# Editing an antibody Fv against an OmpH family outer membrane protein

Target, a bacterial OmpH family outer membrane protein: MKTILSLTAAFAFAATGATADTNTFQSIIGDAAKIQRDAQEISMQLKNKQPDFEAVKAKSEALSNDIKELRSDLAAFESTNPNLTGQQKKDWELVKTKAELLLIFSDQKNSLLSDGDVKKNRSMLRAYSDGIAKRAELLQQTAKRLSR

Starting antibody Fv: VH: EVQLQESGPSLVKPSQTLSLTCSVTGDSISNNYWSWIRKFPGNKLEYMGYIYDESSIYYHPSLKSRISITRDTSKNQYYLQLNSVTTEDTATYYCASLNKDVWGAGTTVTVSS VL: DIVLTQSPATLSVTPGDSVSLSCRASQSILFALHWYQQKSHESPRLLIKYSPLLVSGIPSRFSGSGSGTDFTLSINSVETEDFGMYFCQQGYDLPYTFGGGTKLEIK

This is the structural model for those sequences.
Amino acid sequence: MKTILSLTAAFAFAATGATADTNTFQSIIGDAAKIQRDAQEISMQLKNKQPDFEAVKAKSEALSNDIKELRSDLAAFESTNPNLTGQQKKDWELVKTKAELLLIFSDQKNSLLSDGDVKKNRSMLRAYSDGIAKRAELLQQTAKRLSR
Amino acid sequence: EVQLQESGPSLVKPSQTLSLTCSVTGDSISNNYWSWIRKFPGNKLEYMGYIYDESSIYYHPSLKSRISITRDTSKNQYYLQLNSVTTEDTATYYCASLNKDVWGAGTTVTVSS
Amino acid sequence: DIVLTQSPATLSVTPGDSVSLSCRASQSILFALHWYQQKSHESPRLLIKYSPLLVSGIPSRFSGSGSGTDFTLSINSVETEDFGMYFCQQGYDLPYTFGGGTKLEIK
């Protein structure tokens, strides 16, 4: 559903003026919730006495794709809402910055997964996963405030 | 092997625009973070910003009113523009990809009358 | 902005000495602290990523430790090619920030 809204969002701006699209905000919030759940699942697997690191790698790839989907939805929202001002603009820039940090942190976690002794990196991998989950939670809160 | 090289003027007059190019070889610039970082006299480093794509650009808040970072994927290059420069913008400018651990050699720009 | 404070500003040592360089963050940055070496007229060279992780190809005499706010770069038995500037950098939040540097110089 999100991809179709991205394309039509540019068209909607031309037809309806500079109002925020509540449906696009719900897509962004939902994307962040999925990212939070994926990161929590990775963290839980890393708690196991013998973690399944192939499962962690597979879920980490899914997490990266979820973040890319979020970024796509953010780009679509921005293209249809270019005239945000004041506090809405500031909150929007914060949402974008938080989303970029999610991808950066996810990429760094994936680098740790590929870089040799994943057993020794377990506590750092879990810390990054917990940090991604927390950042996704904060992004949801910011997006919810922006959508009101 | 990914390599980065800065190019542009070494001397810029106050109030003018500083324009730099980073040429990237050995990999495509698509789908990655590409940064500009500068080092002032006295060894102070400042992160200026990045471009990922046209929808994902970051600028340091202190520079936001006068900085622009753009890219051209067909040339495999990205660019820095810094408007209204003063002598305080005298620095060595680096292009870099921090997640790939690659830096350009740096280009020293002096802002002077 | 997250402030990184490096100390000491200068270390004067003889080759063979072991040294520790400090970097302190103004708030917790988890493990997102990187260490660079920069010699005169060169670009920065990444030594340590994410506090304890030694970058491939960097000599094992370099090590990093710490998390949260207090971080250390250690060099066991300094060699002549190790003299130069050392910077810490946080990759936790934007804007990324650098410490003021520690100069490692020959006594």

The starting Fv lay against a helical surface, with the heavy chain at target R71, E100, L103 and I104 and the light chain spanning residues from target T97 to R135. Numbering is sequential along each chain, not by an antibody scheme. All structures and binding effects here, however plausible, were computed rather than measured. Each candidate was compared with the parent sequence, the best design up to that point.

## Light-chain K to R at position 49 and D to F at position 93

Light-chain K49, in the framework, grazed target S111 and D115, while light-chain D93 grazed target L101 and R135. Predicted binding after these edits was reduced. No reliable pose emerged, so the cause remained unclear.

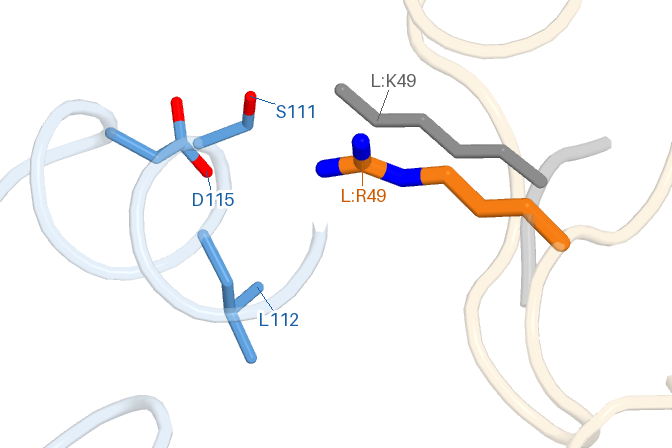
Light-chain K to R at position 49 near target S111, L112 and D115, with the old side chain gray, the new one orange and target residues blue. Here and below, any dashes link polar atoms that lie close in one sampled model; some don't hold up in repeat predictions, and the text doesn't count them.

## Heavy-chain Y to K at position 50 and light-chain A to Y at position 32

Heavy-chain Y50 rested against target E100, and light-chain A32 brushed target Y128. Predicted affinity worsened sharply. The complex could not be modelled confidently; losing one ring or crowding in another could have been responsible.

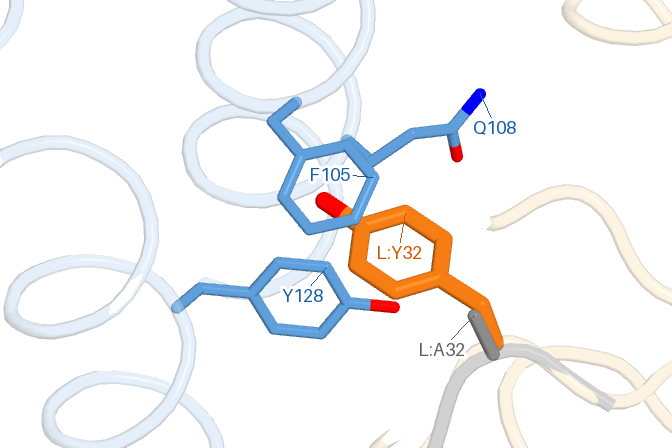
Light-chain A to Y at position 32, overlaid on the parent's pose, with target F105, Q108 and Y128.

## Light-chain L to K at position 53

Light-chain L53, in CDR-L2, lay against target L112 and M124. In this candidate, predicted recognition improved over the parent sequence. Lysine kept the L112 contact and formed a salt bridge with target D115. It probably suited this site because its hydrocarbon stem could cover leucine while its charged tip reached the acid. The edit was carried forward.

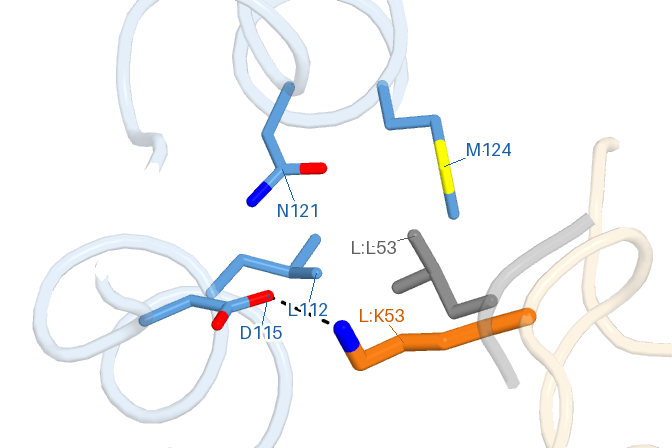
Light-chain L to K at position 53, with target L112, D115, N121 and M124.

## Light-chain F to M at position 31 and L to S at position 94

Light-chain F31 contacted target M124 and A127, and light-chain L94 contacted target T97 and L101. The candidate was expected to bind far less avidly than its parent. It had no dependable pose, perhaps because two hydrophobic contacts were disturbed at once.

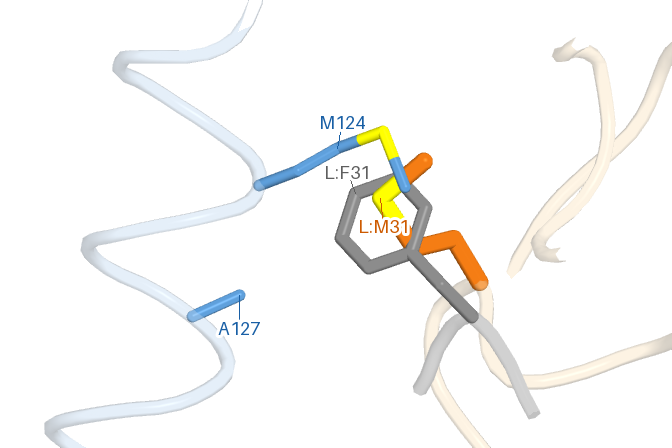
Light-chain F to M at position 31, overlaid on the parent's pose, with target M124 and A127.

## Heavy-chain Y to R at position 50 and light-chain S to D at position 51

Heavy-chain Y50 now only skimmed target E100, as light-chain S51 did target M124. Predicted binding after these edits was greatly reduced, and the pose was uncertain. As with lysine, a positive charge near target E100 brought no evident benefit, although neither was tested alone.

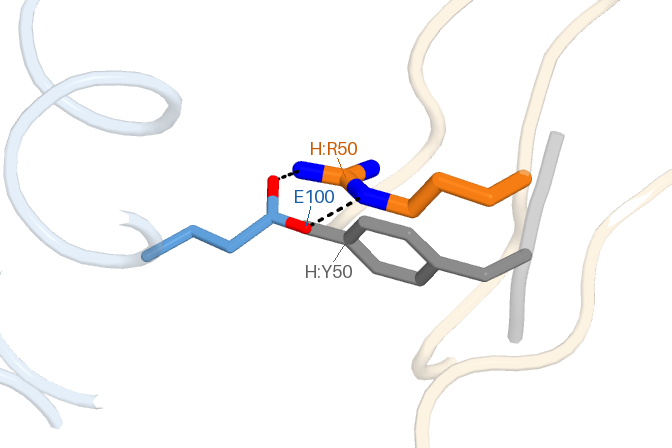
Heavy-chain Y to R at position 50, with target E100.

## Heavy-chain Y to M at position 58 and light-chain Y to L at position 92

Heavy-chain Y58 grazed target T97. Light-chain Y92 lay against target F105, and its backbone hydrogen-bonded to target R135. Computed affinity worsened markedly, with no trustworthy pose. Lost aromatic packing against F105 was a plausible but unisolated cause.

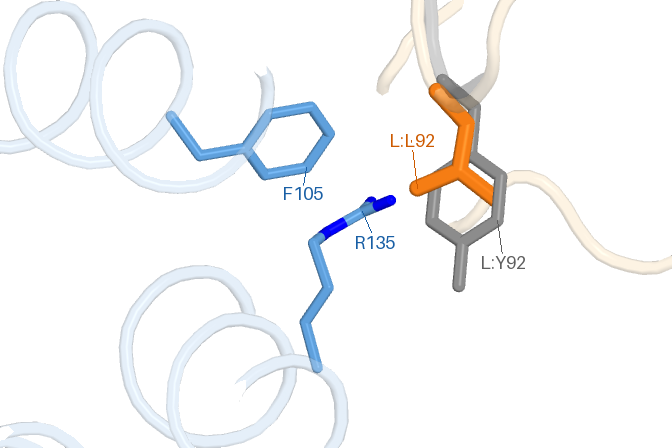
Light-chain Y to L at position 92, overlaid on the parent's pose, with target F105 and R135.

## Heavy-chain S to Q at position 56 and light-chain F to K at position 31

Heavy-chain S56 hydrogen-bonded to target E100, and light-chain F31 covered target M124 and A127. Predicted recognition was much poorer than in the parent sequence. The pose shifted, glutamine only brushed target R71, E100 and L103, and lysine found no steady partner. Losing either the short hydrogen bond or the ring could have explained the drop.

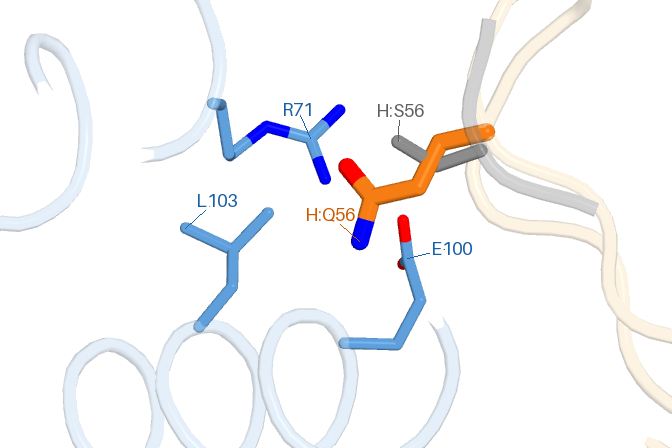
Heavy-chain S to Q at position 56, with the parent overlaid on the new pose, near target R71, E100 and L103.

## Light-chain Y to S at position 50 and L to R at position 94

Light-chain Y50 rested on target Q108 and Y128, and light-chain L94 on target T97 and L101. This candidate was predicted to bind much less avidly. No convincing pose was found. Serine may have left a gap, and arginine may have fitted poorly beside target L101.

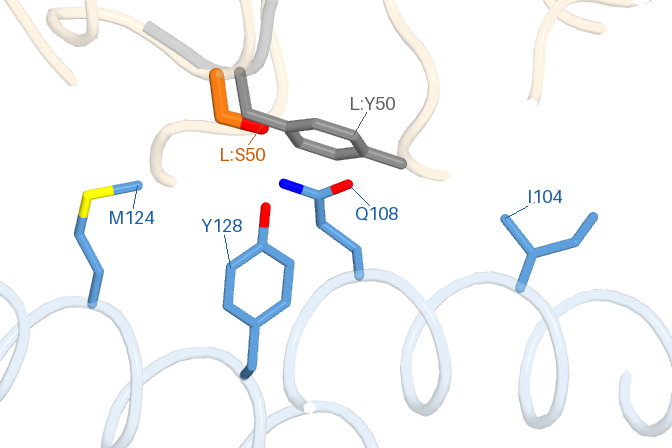
Light-chain Y to S at position 50, overlaid on the parent's pose, with target I104, Q108, M124 and Y128.

## Heavy-chain Y to F at position 33

Heavy-chain Y33, in CDR-H1, hydrogen-bonded to target E100 and pressed against E100 and I104. Predicted binding after the edit was greatly reduced. Phenylalanine contacted target L103 and I104, and heavy-chain D53 gained a salt bridge with target R71. New contacts apparently did not offset the missing hydroxyl in this parent.

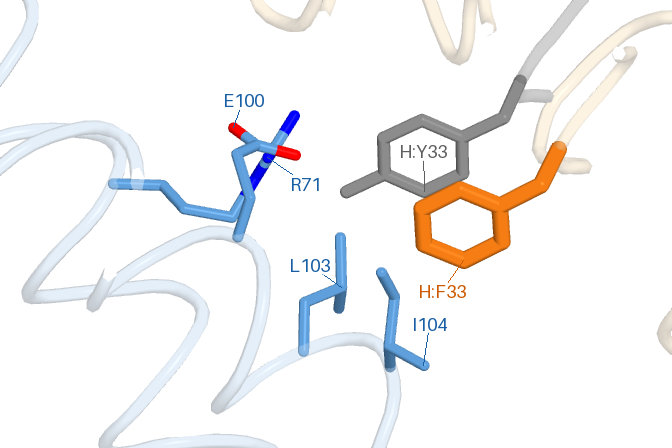
Heavy-chain Y to F at position 33, with target R71, E100, L103 and I104.

## Heavy-chain Y to I at position 58

Heavy-chain Y58 made only marginal contact with target T97. Modelled affinity worsened. Isoleucine settled against target E100, but heavy-chain Y33 lost its hydrogen bond to that residue while heavy-chain Y50 gained one. This exchange may have been unfavorable in this pose.

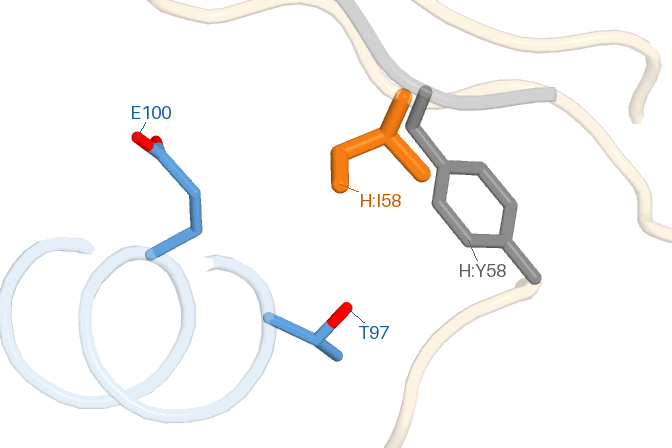
Heavy-chain Y to I at position 58, with target T97 and E100.

## Light-chain A to S at position 32 and L to I at position 94

Light-chain A32 grazed target F105, and light-chain L94 lay on target T97 and L101. Predicted recognition improved greatly over the parent sequence. Serine hydrogen-bonded to target Y128 through side chain and backbone, and isoleucine contacted target L101 and I104. The pose shifted, and heavy-chain Y33 traded target E100 for hydrogen bonds to R71 and D107. A small hydroxyl and a branched hydrophobe plausibly fitted better, although their contributions were not separated. Both were carried forward.

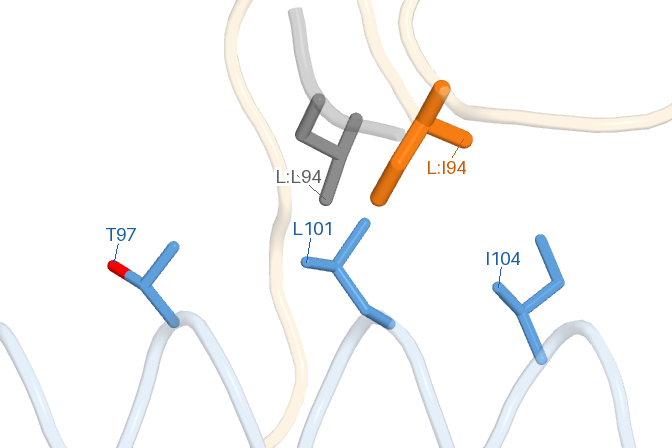
Light-chain L to I at position 94, with target T97, L101 and I104.

## Heavy-chain S to R at position 55 and light-chain G to N at position 91

Heavy-chain S55 touched target A75 and hydrogen-bonded to E78 and, through its backbone, K96. The backbone of light-chain G91 bonded to target K109. The candidate was expected to bind less avidly than its parent. Arginine formed a salt bridge with target E78, and asparagine gained packing and a backbone hydrogen bond at target Q108. However, heavy-chain Y33 and S56 lost bonds to target D107 and R71, respectively, possibly outweighing those gains.

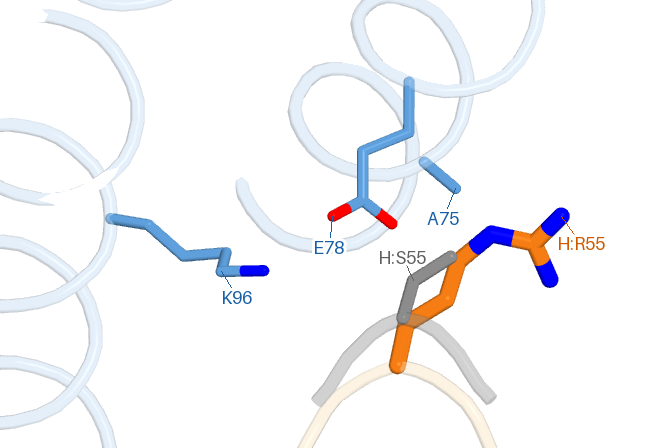
Heavy-chain S to R at position 55, with target A75, E78 and K96.

## Heavy-chain S to R at position 55

Heavy-chain S55 again started against target A75, E78 and K96. Predicted binding after this edit alone was greatly reduced. The salt bridge formed, but the same two neighboring bonds disappeared, as did one between heavy-chain Y50 and target E100. Arginine's bulk probably disturbed this network, and the milder loss in the preceding candidate suggested that light-chain N91 had helped.

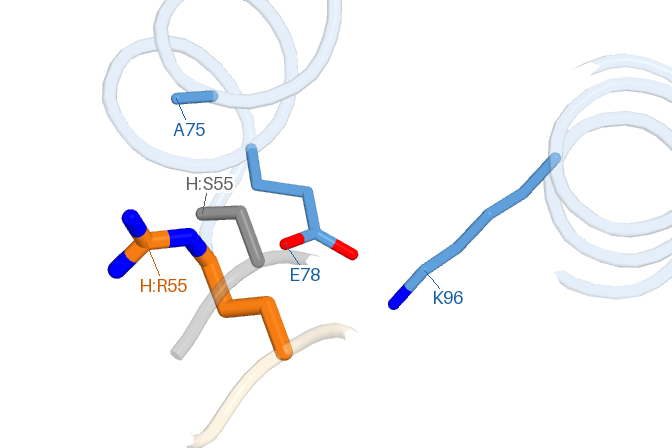
Heavy-chain S to R at position 55 as a single edit, with target A75, E78 and K96.

## Heavy-chain Y to F at position 33

Heavy-chain Y33 now hydrogen-bonded to target R71 and D107 and lay against I104 and D107. Computed affinity worsened sharply. Phenylalanine kept the packing and added target L103, but both hydrogen bonds vanished and the pose moved. The hydroxyl again appeared important in this setting.

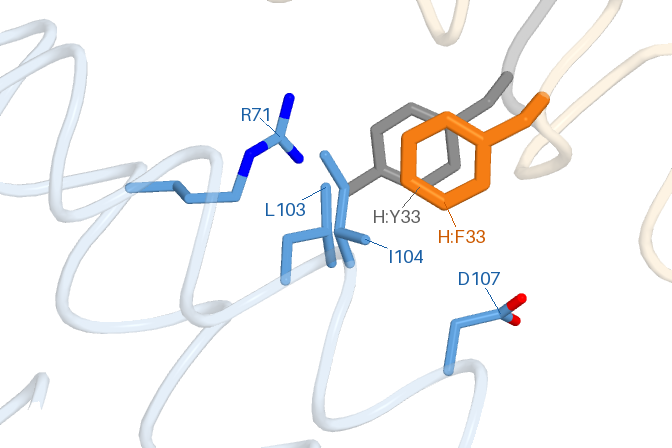
Heavy-chain Y to F at position 33, with target R71, L103, I104 and D107.

## Heavy-chain Y to I at position 58 and light-chain G to N at position 91

Heavy-chain Y58 had no steady partner, and the light-chain G91 backbone bonded to target K109. Predicted recognition improved over the parent sequence. Isoleucine lay against target E100, while asparagine again packed and backbone-bonded at target Q108. Isoleucine's earlier setback may have reflected the older pose, or asparagine may have supplied the gain here. Both edits were carried forward.

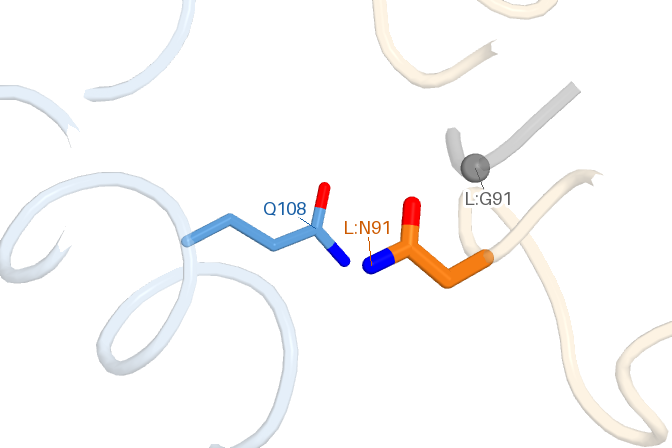
Light-chain G to N at position 91, with target Q108.

## Heavy-chain Y to F at position 33 and N to T at position 99

Heavy-chain Y33 hydrogen-bonded to target R71 and contacted I104 and D107, while heavy-chain N99 grazed target D107. The candidate was expected to bind about as avidly as the parent sequence, which was retained. Phenylalanine contacted target L103, I104 and D107, threonine hydrogen-bonded to D107, and heavy-chain D53 paired with target R71. Threonine may have compensated for the lost hydroxyl, or this parent may have depended on it less.

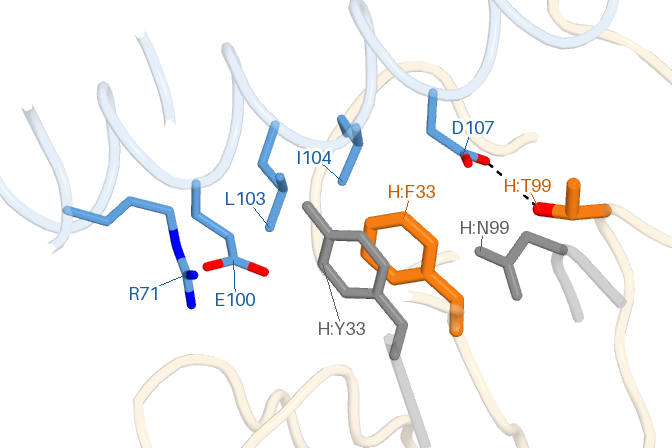
Heavy-chain Y to F at position 33 and N to T at position 99, with target R71, E100, L103, I104 and D107.

## Heavy-chain Y to E at position 50 and light-chain Y to T at position 50

Heavy-chain Y50 packed against and hydrogen-bonded to target E100, and light-chain Y50 covered target Q108 and L112. Predicted binding after these edits was greatly reduced. Glutamate merely brushed target I104, and threonine contacted target Y128 instead. Both rings were lost, and repulsion from target E100 may have added to the cost.

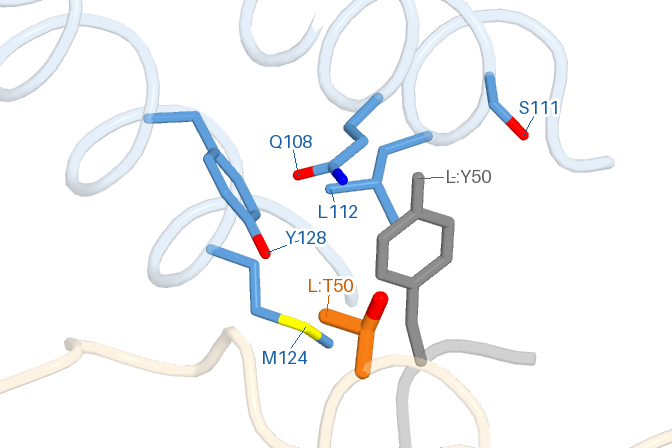
Light-chain Y to T at position 50, with target Q108, S111, L112, M124 and Y128.

## The final design and what the target favored

The best design combined heavy-chain I58 with light-chain S32, K53, N91 and I94. It had a confidently modelled interface and was predicted to bind far better than the starting Fv.

Final sequence: VH: EVQLQESGPSLVKPSQTLSLTCSVTGDSISNNYWSWIRKFPGNKLEYMGYIYDESSIIYHPSLKSRISITRDTSKNQYYLQLNSVTTEDTATYYCASLNKDVWGAGTTVTVSS VL: DIVLTQSPATLSVTPGDSVSLSCRASQSILFSLHWYQQKSHESPRLLIKYSPKLVSGIPSRFSGSGSGTDFTLSINSVETEDFGMYFCQQNYDIPYTFGGGTKLEIK

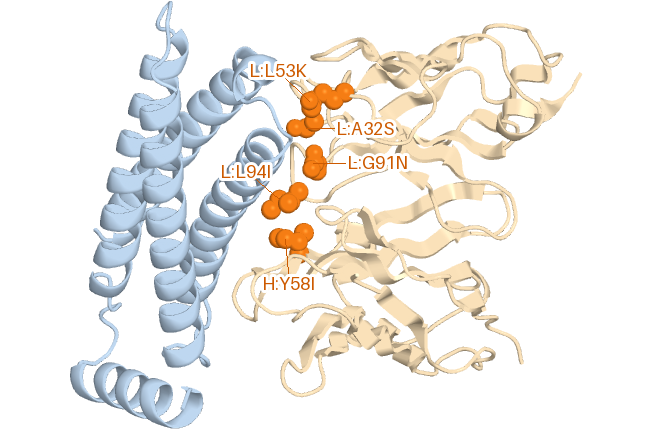
The final complex, with the target pale blue, the binder pale orange and side chains differing from the start as orange spheres.

On the light chain, the predictions favored aromatic F31, Y50 and Y92 over target M124, Y128, L112 and F105, with hydrophobic I94 against target L101. Polar residues suited sites with a partner: light-chain K53 at target D115, S32 at target Y128 and Q108, and N91 at target Q108. Of these, only the lysine was tested alone.

On the heavy chain, they favored hydroxyl-bearing Y33, Y50 and S56 around target R71 and E100, small S55 beside target L74 and E78, and, in the final context, I58 against target E100.

The predictions disfavored arginine at heavy-chain position 55, despite its salt bridge, and removal of the heavy-chain Y33 hydroxyl on its own. Paired edits that removed either Y50, light-chain F31 or light-chain Y92, or made light-chain position 94 polar, also fared badly, though individual blame remained uncertain.